Antibody Fv variants against a Bacillales AsnC/Lrp protein

The target was the transcription regulator AsnC/Lrp ligand binding domain-containing protein from Bacillales.

Target sequence: MEDKKIISEYCTVFNLRDLNRGTTTFILIKTEHCQALVDFCEEAEEVTDLFRISGEFNYLIKVQTASVEELAEFQDSLVHIGPSKSHICLKNILENRVLL

Starting Fv, numbered sequentially along its heavy (HC) and light (LC) chains: VH: QVQLVESGGGVVRPGRSLRLSCAASGFSIRNKKMNWVRQAPGKGLEWVAYIRSKGNEIYYRDSVKGRFTISRDDSKNTLYLQMNSLRTEDTAVYYCARNKFHISEESGKLMMKLVWGLGTTVTVSS VL: DIVMTQSPLSLSVTPGEPASISCRSSQSLLNKRGNNLLDWYLQKPGHSPQLLIYLASYRDSGVPDRFSGSGSGTEYTLKISRVEAEDVGVYYCMQHLQALLTFGQGTKLEIK

The predicted pose of the binder on its target:
């Protein structure tokens, strides 16, 4: 019981199951404007995670929005930064698992 | 069709209260940074209050601390300014404004553009 | 707080002539990326402010090229190469280096 109280995993799962809070989207971006993207994501409160990744794309953004219109507005804020692919999360099966 | 529309302004005597509302349309204020900015007659623009998306970081100009309260109701898509103990120097047009960030096509740089409402007039007079 | 000081506070300009407005900040507006977080806004009579110049020198979309901005650090200038009647209003510099925005006092531009 005490072990389960170290426990951001439970908080995260509860928040994500609140469908009134919107949809999670993963955005892959290939950009040369690396510092501008990082600074944008630091200001954009709908961004929960930003990763530098390897491969064709160099960044992965995790975004939470309340509607398709909000997602579209978010994407428009970055439309000229470089090629992107967006993947709407349909189901959260396992997330933020802590191995103690 | 993105709009911010303020309401609740009026004429009141010193010491009274008003509650301003700012209704957003065409976007959700969820996850947005919001401000109130005012402009006294014949004077310049003056920031009043700021609130982050989660309501966890709030700032006020010193002259309104303790009298004004900024709040948000994301379910009604509305920003509020509760103004208590009004003084004649609070007479102004009050704007709500959103910090909109994007990467500019022309410069490739992060820009911040304020998206302004239409304004609502508050007059505090004896 | 960052204090923003504009000069002049008022301009009366013959149409077709240039105008120049200066803005000084109490501290540098350069961020860690080397960008100047200074914007210029125009408030036309009876309207909300609208963005003209961002990051000291870049025109917002749709802004005529007769508007230009320059400067760095603590000193900035907005220039209008040929003033037109539609340019009437109050011009503000604004810093956003800090979340707590501050504006210059405004420069009222009128047609002579």
């Amino acid at each position: 019981m005490e072990d389960k109280k170290i426990i951001s995993e439970y908080c995260t799962v509860f928040n994500l199951r609140d469908l009134n809070r919107g949809t999670t989207t993963f955005i892959l971006i290939k950009t040369e404007h690396c510092q501008a993207l990082v600074d944008f994501c630091e200001e954009a409160e709908e961004v929960t995670d930003l990763f530098r990744i390897s491969g064709e794309f160099n960044y992965l953004i995790k975004v939470q929005t309340a509607s398709v219109e909000e997602l579209a507005e978010f994407q428009d804020s970055l439309v000229h930064i470089g090629p992107s692919k967006s993947h709407i999360c349909l189901k959260n099966i396992l997330e933020n698992r802590v191995l103690l | 069709q993105v709009q911010l529309v303020e309401s609740g302004g009026g004429v009141v005597r010193p010491g009274r209260s008003l509650r301003l509302s700012c209704a957003a349309s065409g976007f959700s204020i969820r996850n947005k940074k919001m401000n109130w900015v005012r402009q006294a007659p014949g004077k310049g623009l003056e920031w009043v209050a700021y609130i982050r998306s989660k309501g966890n970081e709030i700032y006020y100009r010193d002259s309104v601390k303790g009298r004004f309260t900024i709040s948000r109701d994301d379910s009604k898509n509305t920003l509020y300014l509760q103004m208590n103990s009004l003084r004649t120097e609070d007479t102004a047009v009050y704007y709500c404004a959103r910090n909109k960030f994007h990467i500019s096509e022309e410069s490739g740089k992060l820009m911040m553009k304020l998206v302004w409402g239409l304004g609502t007039t508050v007059t505090v007079s004896s | 707080d960052i204090v923003m000081t504009q000069s002049p506070l008022s301009l009366s300009v013959t149409p077709g002539e240039p105008a120049s407005i200066s803005c000084r900040s109490s501290q540098s507006l350069l961020n860690k990326r080397g960008n100047n977080l200074l914007d210029w806004y125009l408030q036309k009579p009876g309207h909300s402010p609208q963005l003209l110049i961002y990051l000291a020198s870049y025109r917002d979309s749709g802004v005529p090229d007769r508007f230009s901005g320059s400067g760095s650090g603590t000193e900035y200038t907005l220039k209008i190469s040929r003033v037109e009647a539609e340019d009437v209003g109050v011009y503000y510099c604004m810093q956003h280096l800090q979340a707590l925005l501050t504006f210059g006092q405004g420069t009222k531009l009128e047609i002579k």

All structures and binding effects described here were computed, and none was tested by experiment.

1. HC I103Y ranked lower than the starting design, which remained the baseline. In CDR-H3, the isoleucine had rested against target A36, F40 and I81, with a main-chain hydrogen bond to target S77. The tyrosine variant could not be placed reliably on the target, so its contacts were unknown. A large ring with a polar tip may have fitted this hydrophobic patch poorly.

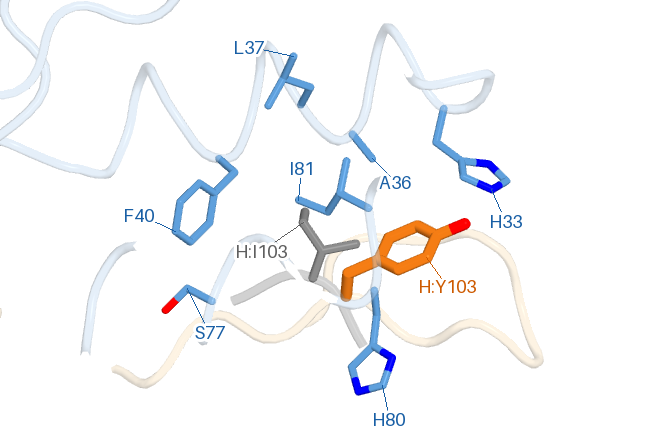
HC I103Y with target A36, F40, S77 and I81, showing the old side chain in gray, the new one in orange and target residues in blue. These views use one predicted model apiece and draw its polar contacts as dashes; only those that persist from model to model count as bonds in the text.

2. With HC K100Y and HC S107P, both in CDR-H3, predicted affinity rose, and this variant became the baseline. The lysine had only grazed target E73, whereas the tyrosine lay against target S77. The proline brushed target H33, where serine had made no lasting contact. HC K32 gained a salt bridge to target E73, although HC F101 lost contact with target F40 and S77, and HC E105 lost its hydrogen bond to target H80. Aromatic packing or a stiffer loop could have accounted for the gain.

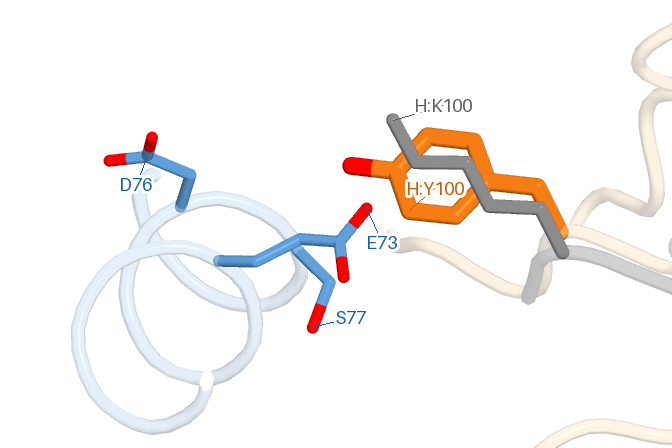
HC K100Y with target E73, D76 and S77.

3. The combination of HC S53K, HC Y100H and HC I103H ranked far lower. In the baseline, HC S53 in CDR-H2 hydrogen-bonded to target E45, HC Y100 touched target S77, and HC I103 sat among target A36, H80 and I81. The variant gave no dependable binding geometry. A polar histidine on the hydrophobic patch was one plausible cause, but the other mutations could not be excluded.

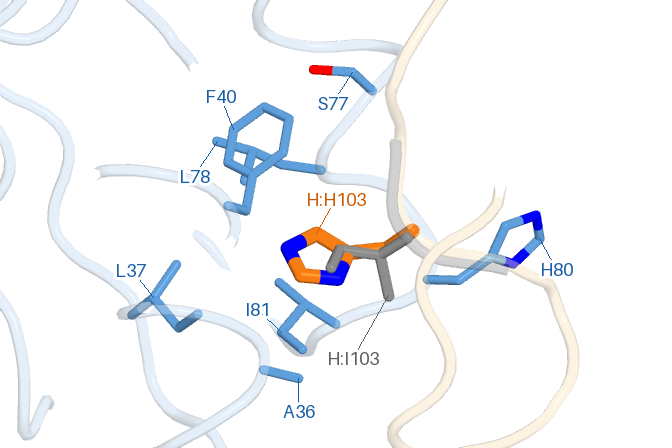
HC I103H with target A36, F40, S77, H80 and I81.

4. HC H102S, HC I103E and LC R33T together were expected to hurt binding severely. They replaced the histidine beside target S77, the isoleucine on the hydrophobic patch, and a CDR-L1 arginine that hydrogen-bonded to target Q35 and formed a salt bridge with target D39. How the variant would sit was uncertain. Burying a carboxylate is generally costly and threonine cannot form a salt bridge, so several losses may have compounded.

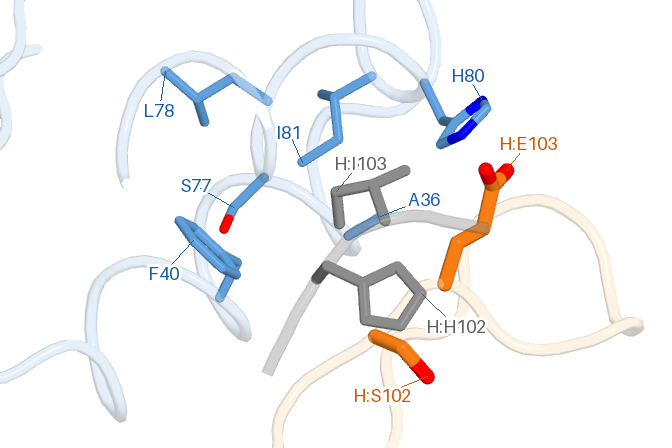
HC I103E and HC H102S with target A36, F40, S77 and I81.

5. HC R98Y left predicted affinity about unchanged and was not kept. The arginine, at the base of CDR-H3, had formed a salt bridge with target E73, while the tyrosine found no stable partner. The HC S28 backbone picked up a hydrogen bond to that glutamate and HC F101 returned to target F40, though HC K33 lost its bond to the backbone of target E43. The salt bridge was apparently dispensable or compensated.

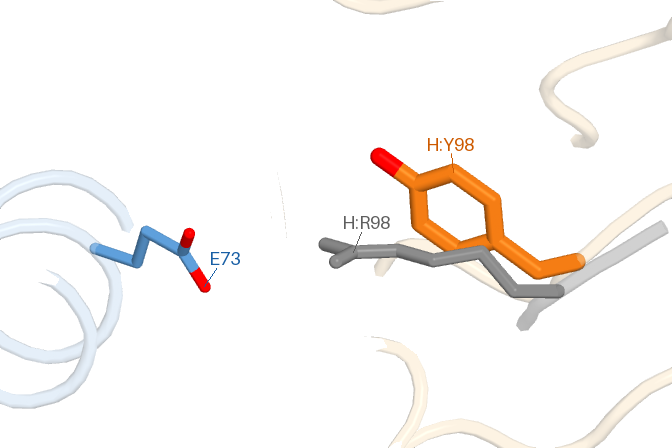
HC R98Y with target E73.

6. After HC R52L and HC P107S, predicted affinity fell sharply. The CDR-H2 arginine had paired with target E45, which the uncharged leucine scarcely reached. Restoring serine in CDR-H3 removed a glancing contact with target H33. HC Y100 also left target S77, and HC K33 lost its bond to the backbone of target E43. The missing charge pair was the most direct explanation, but a more flexible loop may have contributed.

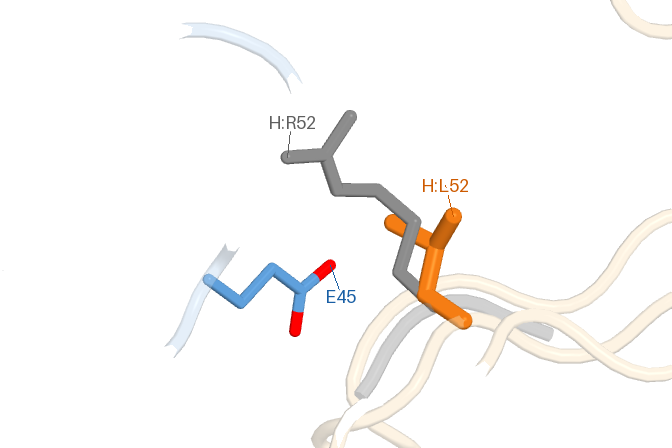
HC R52L with target E45.

7. The variant carrying HC N31S and HC Y100D ranked about level with the baseline, which stayed in place. In CDR-H1, serine met target E46 as asparagine had. The aspartate gave up the tyrosine's contact with target S77, and HC K32 lost its salt bridge to target E73, while HC F101 regained target F40. Unless the mutations offset each other, an aromatic ring at HC position 100 was not essential, which cautioned against crediting variant 2 to tyrosine alone.

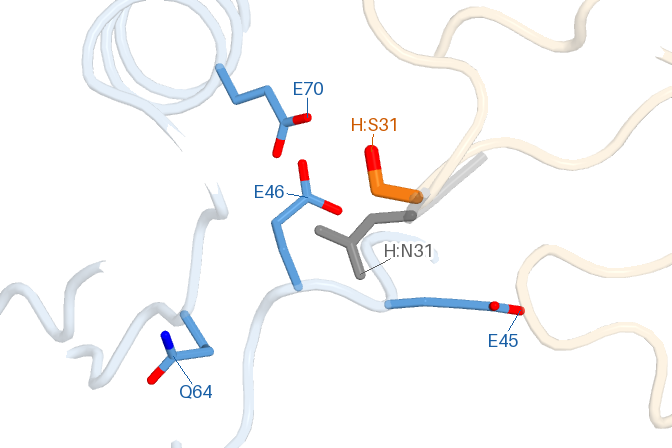
HC N31S with target E45, E46, Q64 and E70.

8. Combining HC F27R, HC K33S and LC R33Y lowered predicted affinity greatly. In CDR-H1, HC F27 had only skimmed target E73, but HC K33 had engaged both the carboxylate and the backbone of target E43. LC R33 had held target Q35 and D39. No trustworthy arrangement emerged for the variant. Removing positive partners from these acidic residues probably mattered, and an arginine added elsewhere did not rescue the design.

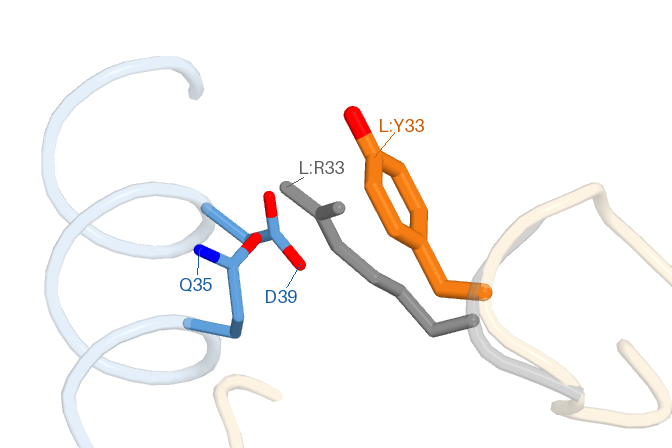
LC R33Y, superimposed on the earlier design's pose, with target Q35 and D39.

9. HC G108I ranked higher and was carried forward. The CDR-H3 glycine had made only faint contact with target H33 and A36, whereas isoleucine settled against target H33. HC I103 also extended its contacts to target L78, and HC K32 gained a salt bridge to target E46. As the only mutation, it could take the credit, probably because it supplied nonpolar surface beside the hydrophobic patch where there had been no side chain.

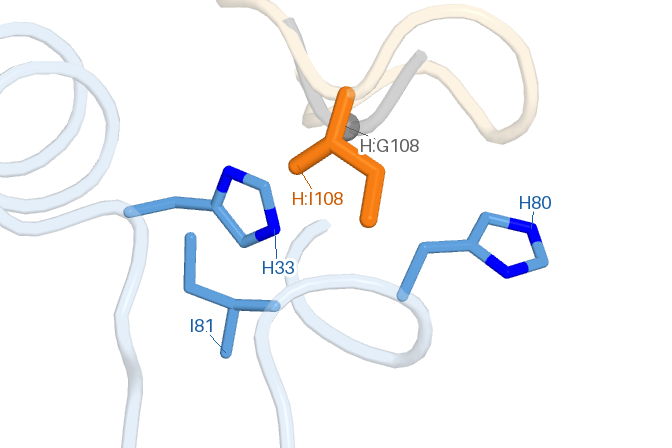
HC G108I with target H33, H80 and I81.

10. HC F27K, HC K32H and HC S53R together made little difference to predicted affinity and were not retained. The new lysine lay against target E73. The histidine hydrogen-bonded to that glutamate, replacing the salt bridges from HC K32 to target E46 and E70. The arginine, like the serine before it, hydrogen-bonded to target E45, here through the glutamate's backbone. HC R30 moved away from target R21 and paired with target E70. Contacts on this acidic surface seemed to have been exchanged without net benefit.

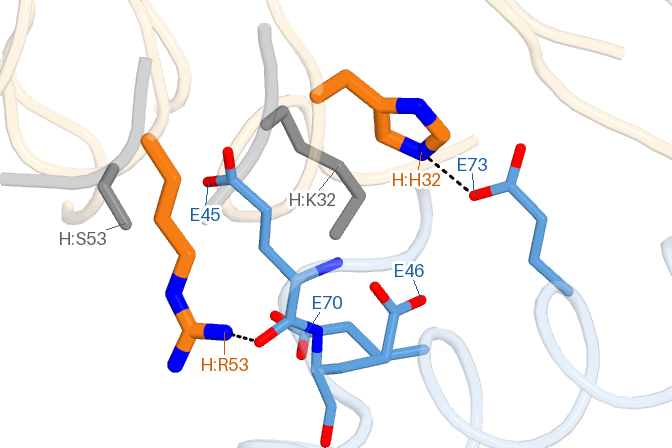
HC S53R and HC K32H with target E45, E46, E70 and E73.

11. With HC I103N, predicted affinity fell steeply. Asparagine preserved the main-chain hydrogen bond to target S77 and still touched target I81, but lost the isoleucine's contacts with target A36, F40, L78 and H80. HC Y100 also came away from target S77, and new contacts elsewhere, including HC I108 against target H80, did not compensate. Because asparagine is similar in size but polar, the result suggested that this site depended on hydrophobic packing and that the backbone bond was insufficient.

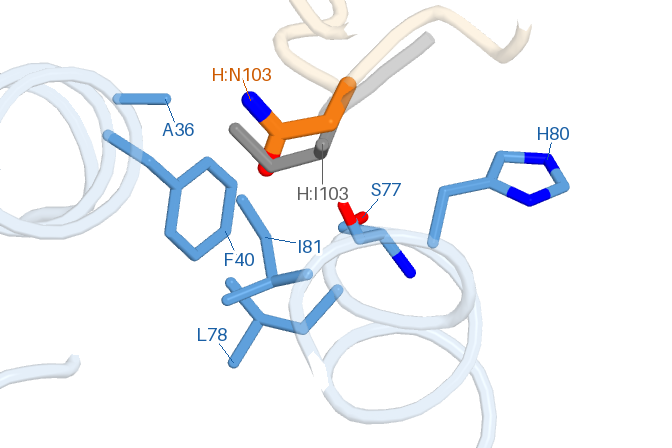
HC I103N with target A36, F40, S77, L78, H80 and I81.

12. The set of HC K54V, HC H102Y and HC S104G was expected to help binding and formed the new baseline. In CDR-H2, the lysine had lacked a steady partner, while valine leaned on target E45 and hydrogen-bonded to it through its own backbone. In CDR-H3, tyrosine kept the histidine's contact with target S77, and glycine, like serine, hardly met target H80. HC Y100 reached target E73 and HC F101 regained target F40, although HC S53 lost a hydrogen bond to target E45 and HC I103 left target L78. Valine's contacts changed most clearly, but its contribution was not isolated.

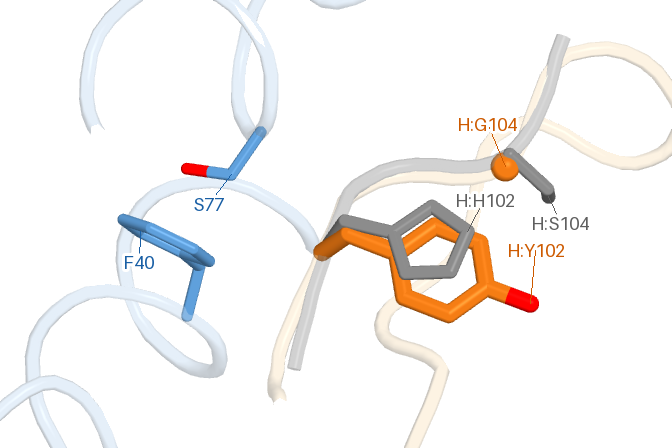
HC H102Y and HC S104G with target F40 and S77.

13. HC K33N was expected to hurt binding. The lysine had formed a salt bridge with target E43, hydrogen-bonded to its backbone and lain alongside target E45. Asparagine maintained none of this, and contacts from HC S53 to target E45 and from HC F101 to target F40 also disappeared. The short, neutral side chain apparently lacked the reach and charge this site favored.

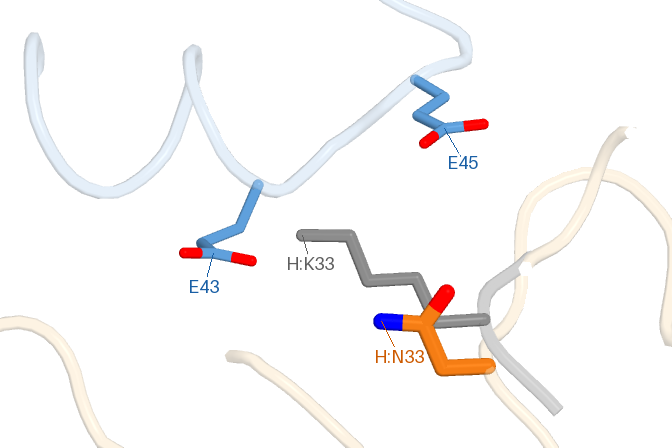
HC K33N with target E43 and E45.

14. Paired together, HC K33Y and HC R98Y ranked far lower. HC Y33 still hydrogen-bonded to target E43 and touched target E45, but could not form the lysine's salt bridge. HC Y98 lost the arginine's pairing with target E73, and HC K32 disengaged from target E46 and E70. HC R98Y alone had been neutral on an earlier baseline, making HC K33Y the likelier cause, although removing both charges may have cost more than removing either.

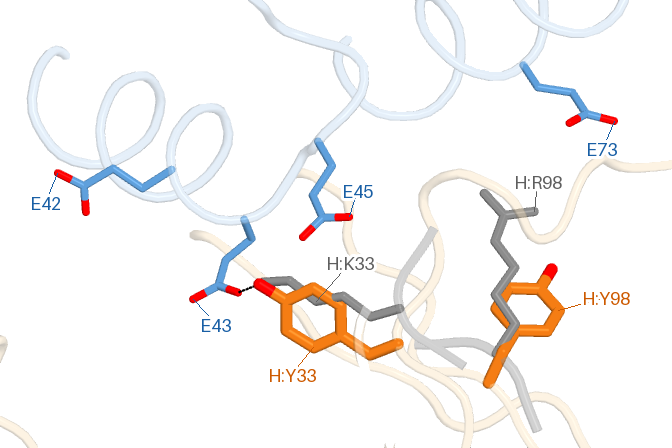
HC K33Y and HC R98Y with target E42, E43, E45 and E73.

15. With HC V54L and HC L110I, predicted affinity fell. Leucine at HC position 54 lost the valine's packing and backbone hydrogen bond to target E45. HC K33 also slipped off that glutamate, although HC S53 recovered a hydrogen bond to it. In CDR-H3, HC I110 kept the leucine's contacts with target D39 and F40 and added target E43. The contacts pointed toward HC V54L, but neither mutation was tried alone.

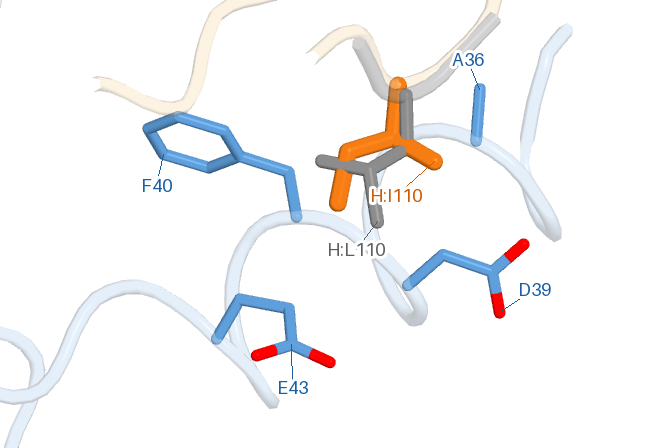
HC L110I with target A36, D39, F40 and E43.

Variant 12 was the best design overall and ranked far higher than the start, with a confidently modeled interface. It carried HC K54V, K100Y, H102Y, S104G, S107P and G108I, and its LC was unchanged.

Final sequence: VH: QVQLVESGGGVVRPGRSLRLSCAASGFSIRNKKMNWVRQAPGKGLEWVAYIRSVGNEIYYRDSVKGRFTISRDDSKNTLYLQMNSLRTEDTAVYYCARNYFYIGEEPIKLMMKLVWGLGTTVTVSS VL: DIVMTQSPLSLSVTPGEPASISCRSSQSLLNKRGNNLLDWYLQKPGHSPQLLIYLASYRDSGVPDRFSGSGSGTEYTLKISRVEAEDVGVYYCMQHLQALLTFGQGTKLEIK

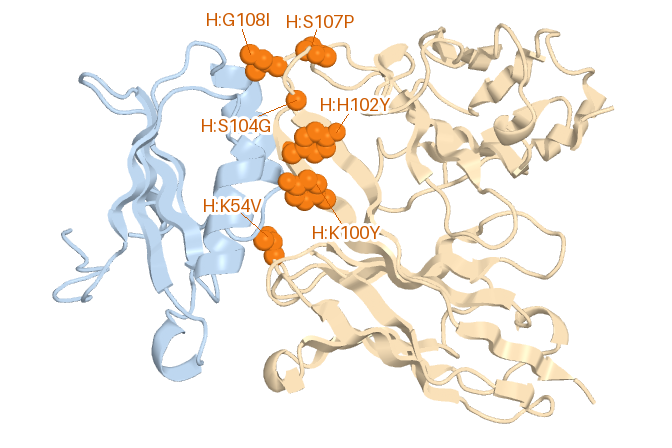
The whole final complex, with the target in pale blue, the binder in pale orange and side chains that differ from the start as orange spheres.

The predictions favored a binder that combined a hydrophobic CDR-H3 with well-placed positive charges. HC position 103 called for isoleucine against target A36, F40, H80 and I81, with its backbone bonded to target S77. A nonpolar side chain at HC position 108 helped by covering target H33. Around these, HC F101 and L110 met target F40, and HC Y100 and Y102 met target S77, though their individual value was not established.

On the acidic surface, the predictions favored HC K33 opposite target E43 and, on evidence from combined mutations only, HC R52 opposite target E45 and LC R33 opposite target D39. Valine was the best-supported choice at HC position 54, with the same caveat. HC positions 27, 31, 32, 53, 98 and 100 each tolerated a change in at least one setting. The changes to avoid were polar, charged or aromatic replacements for HC I103 and neutral replacements for the basic residues facing target D39, E43 and E45.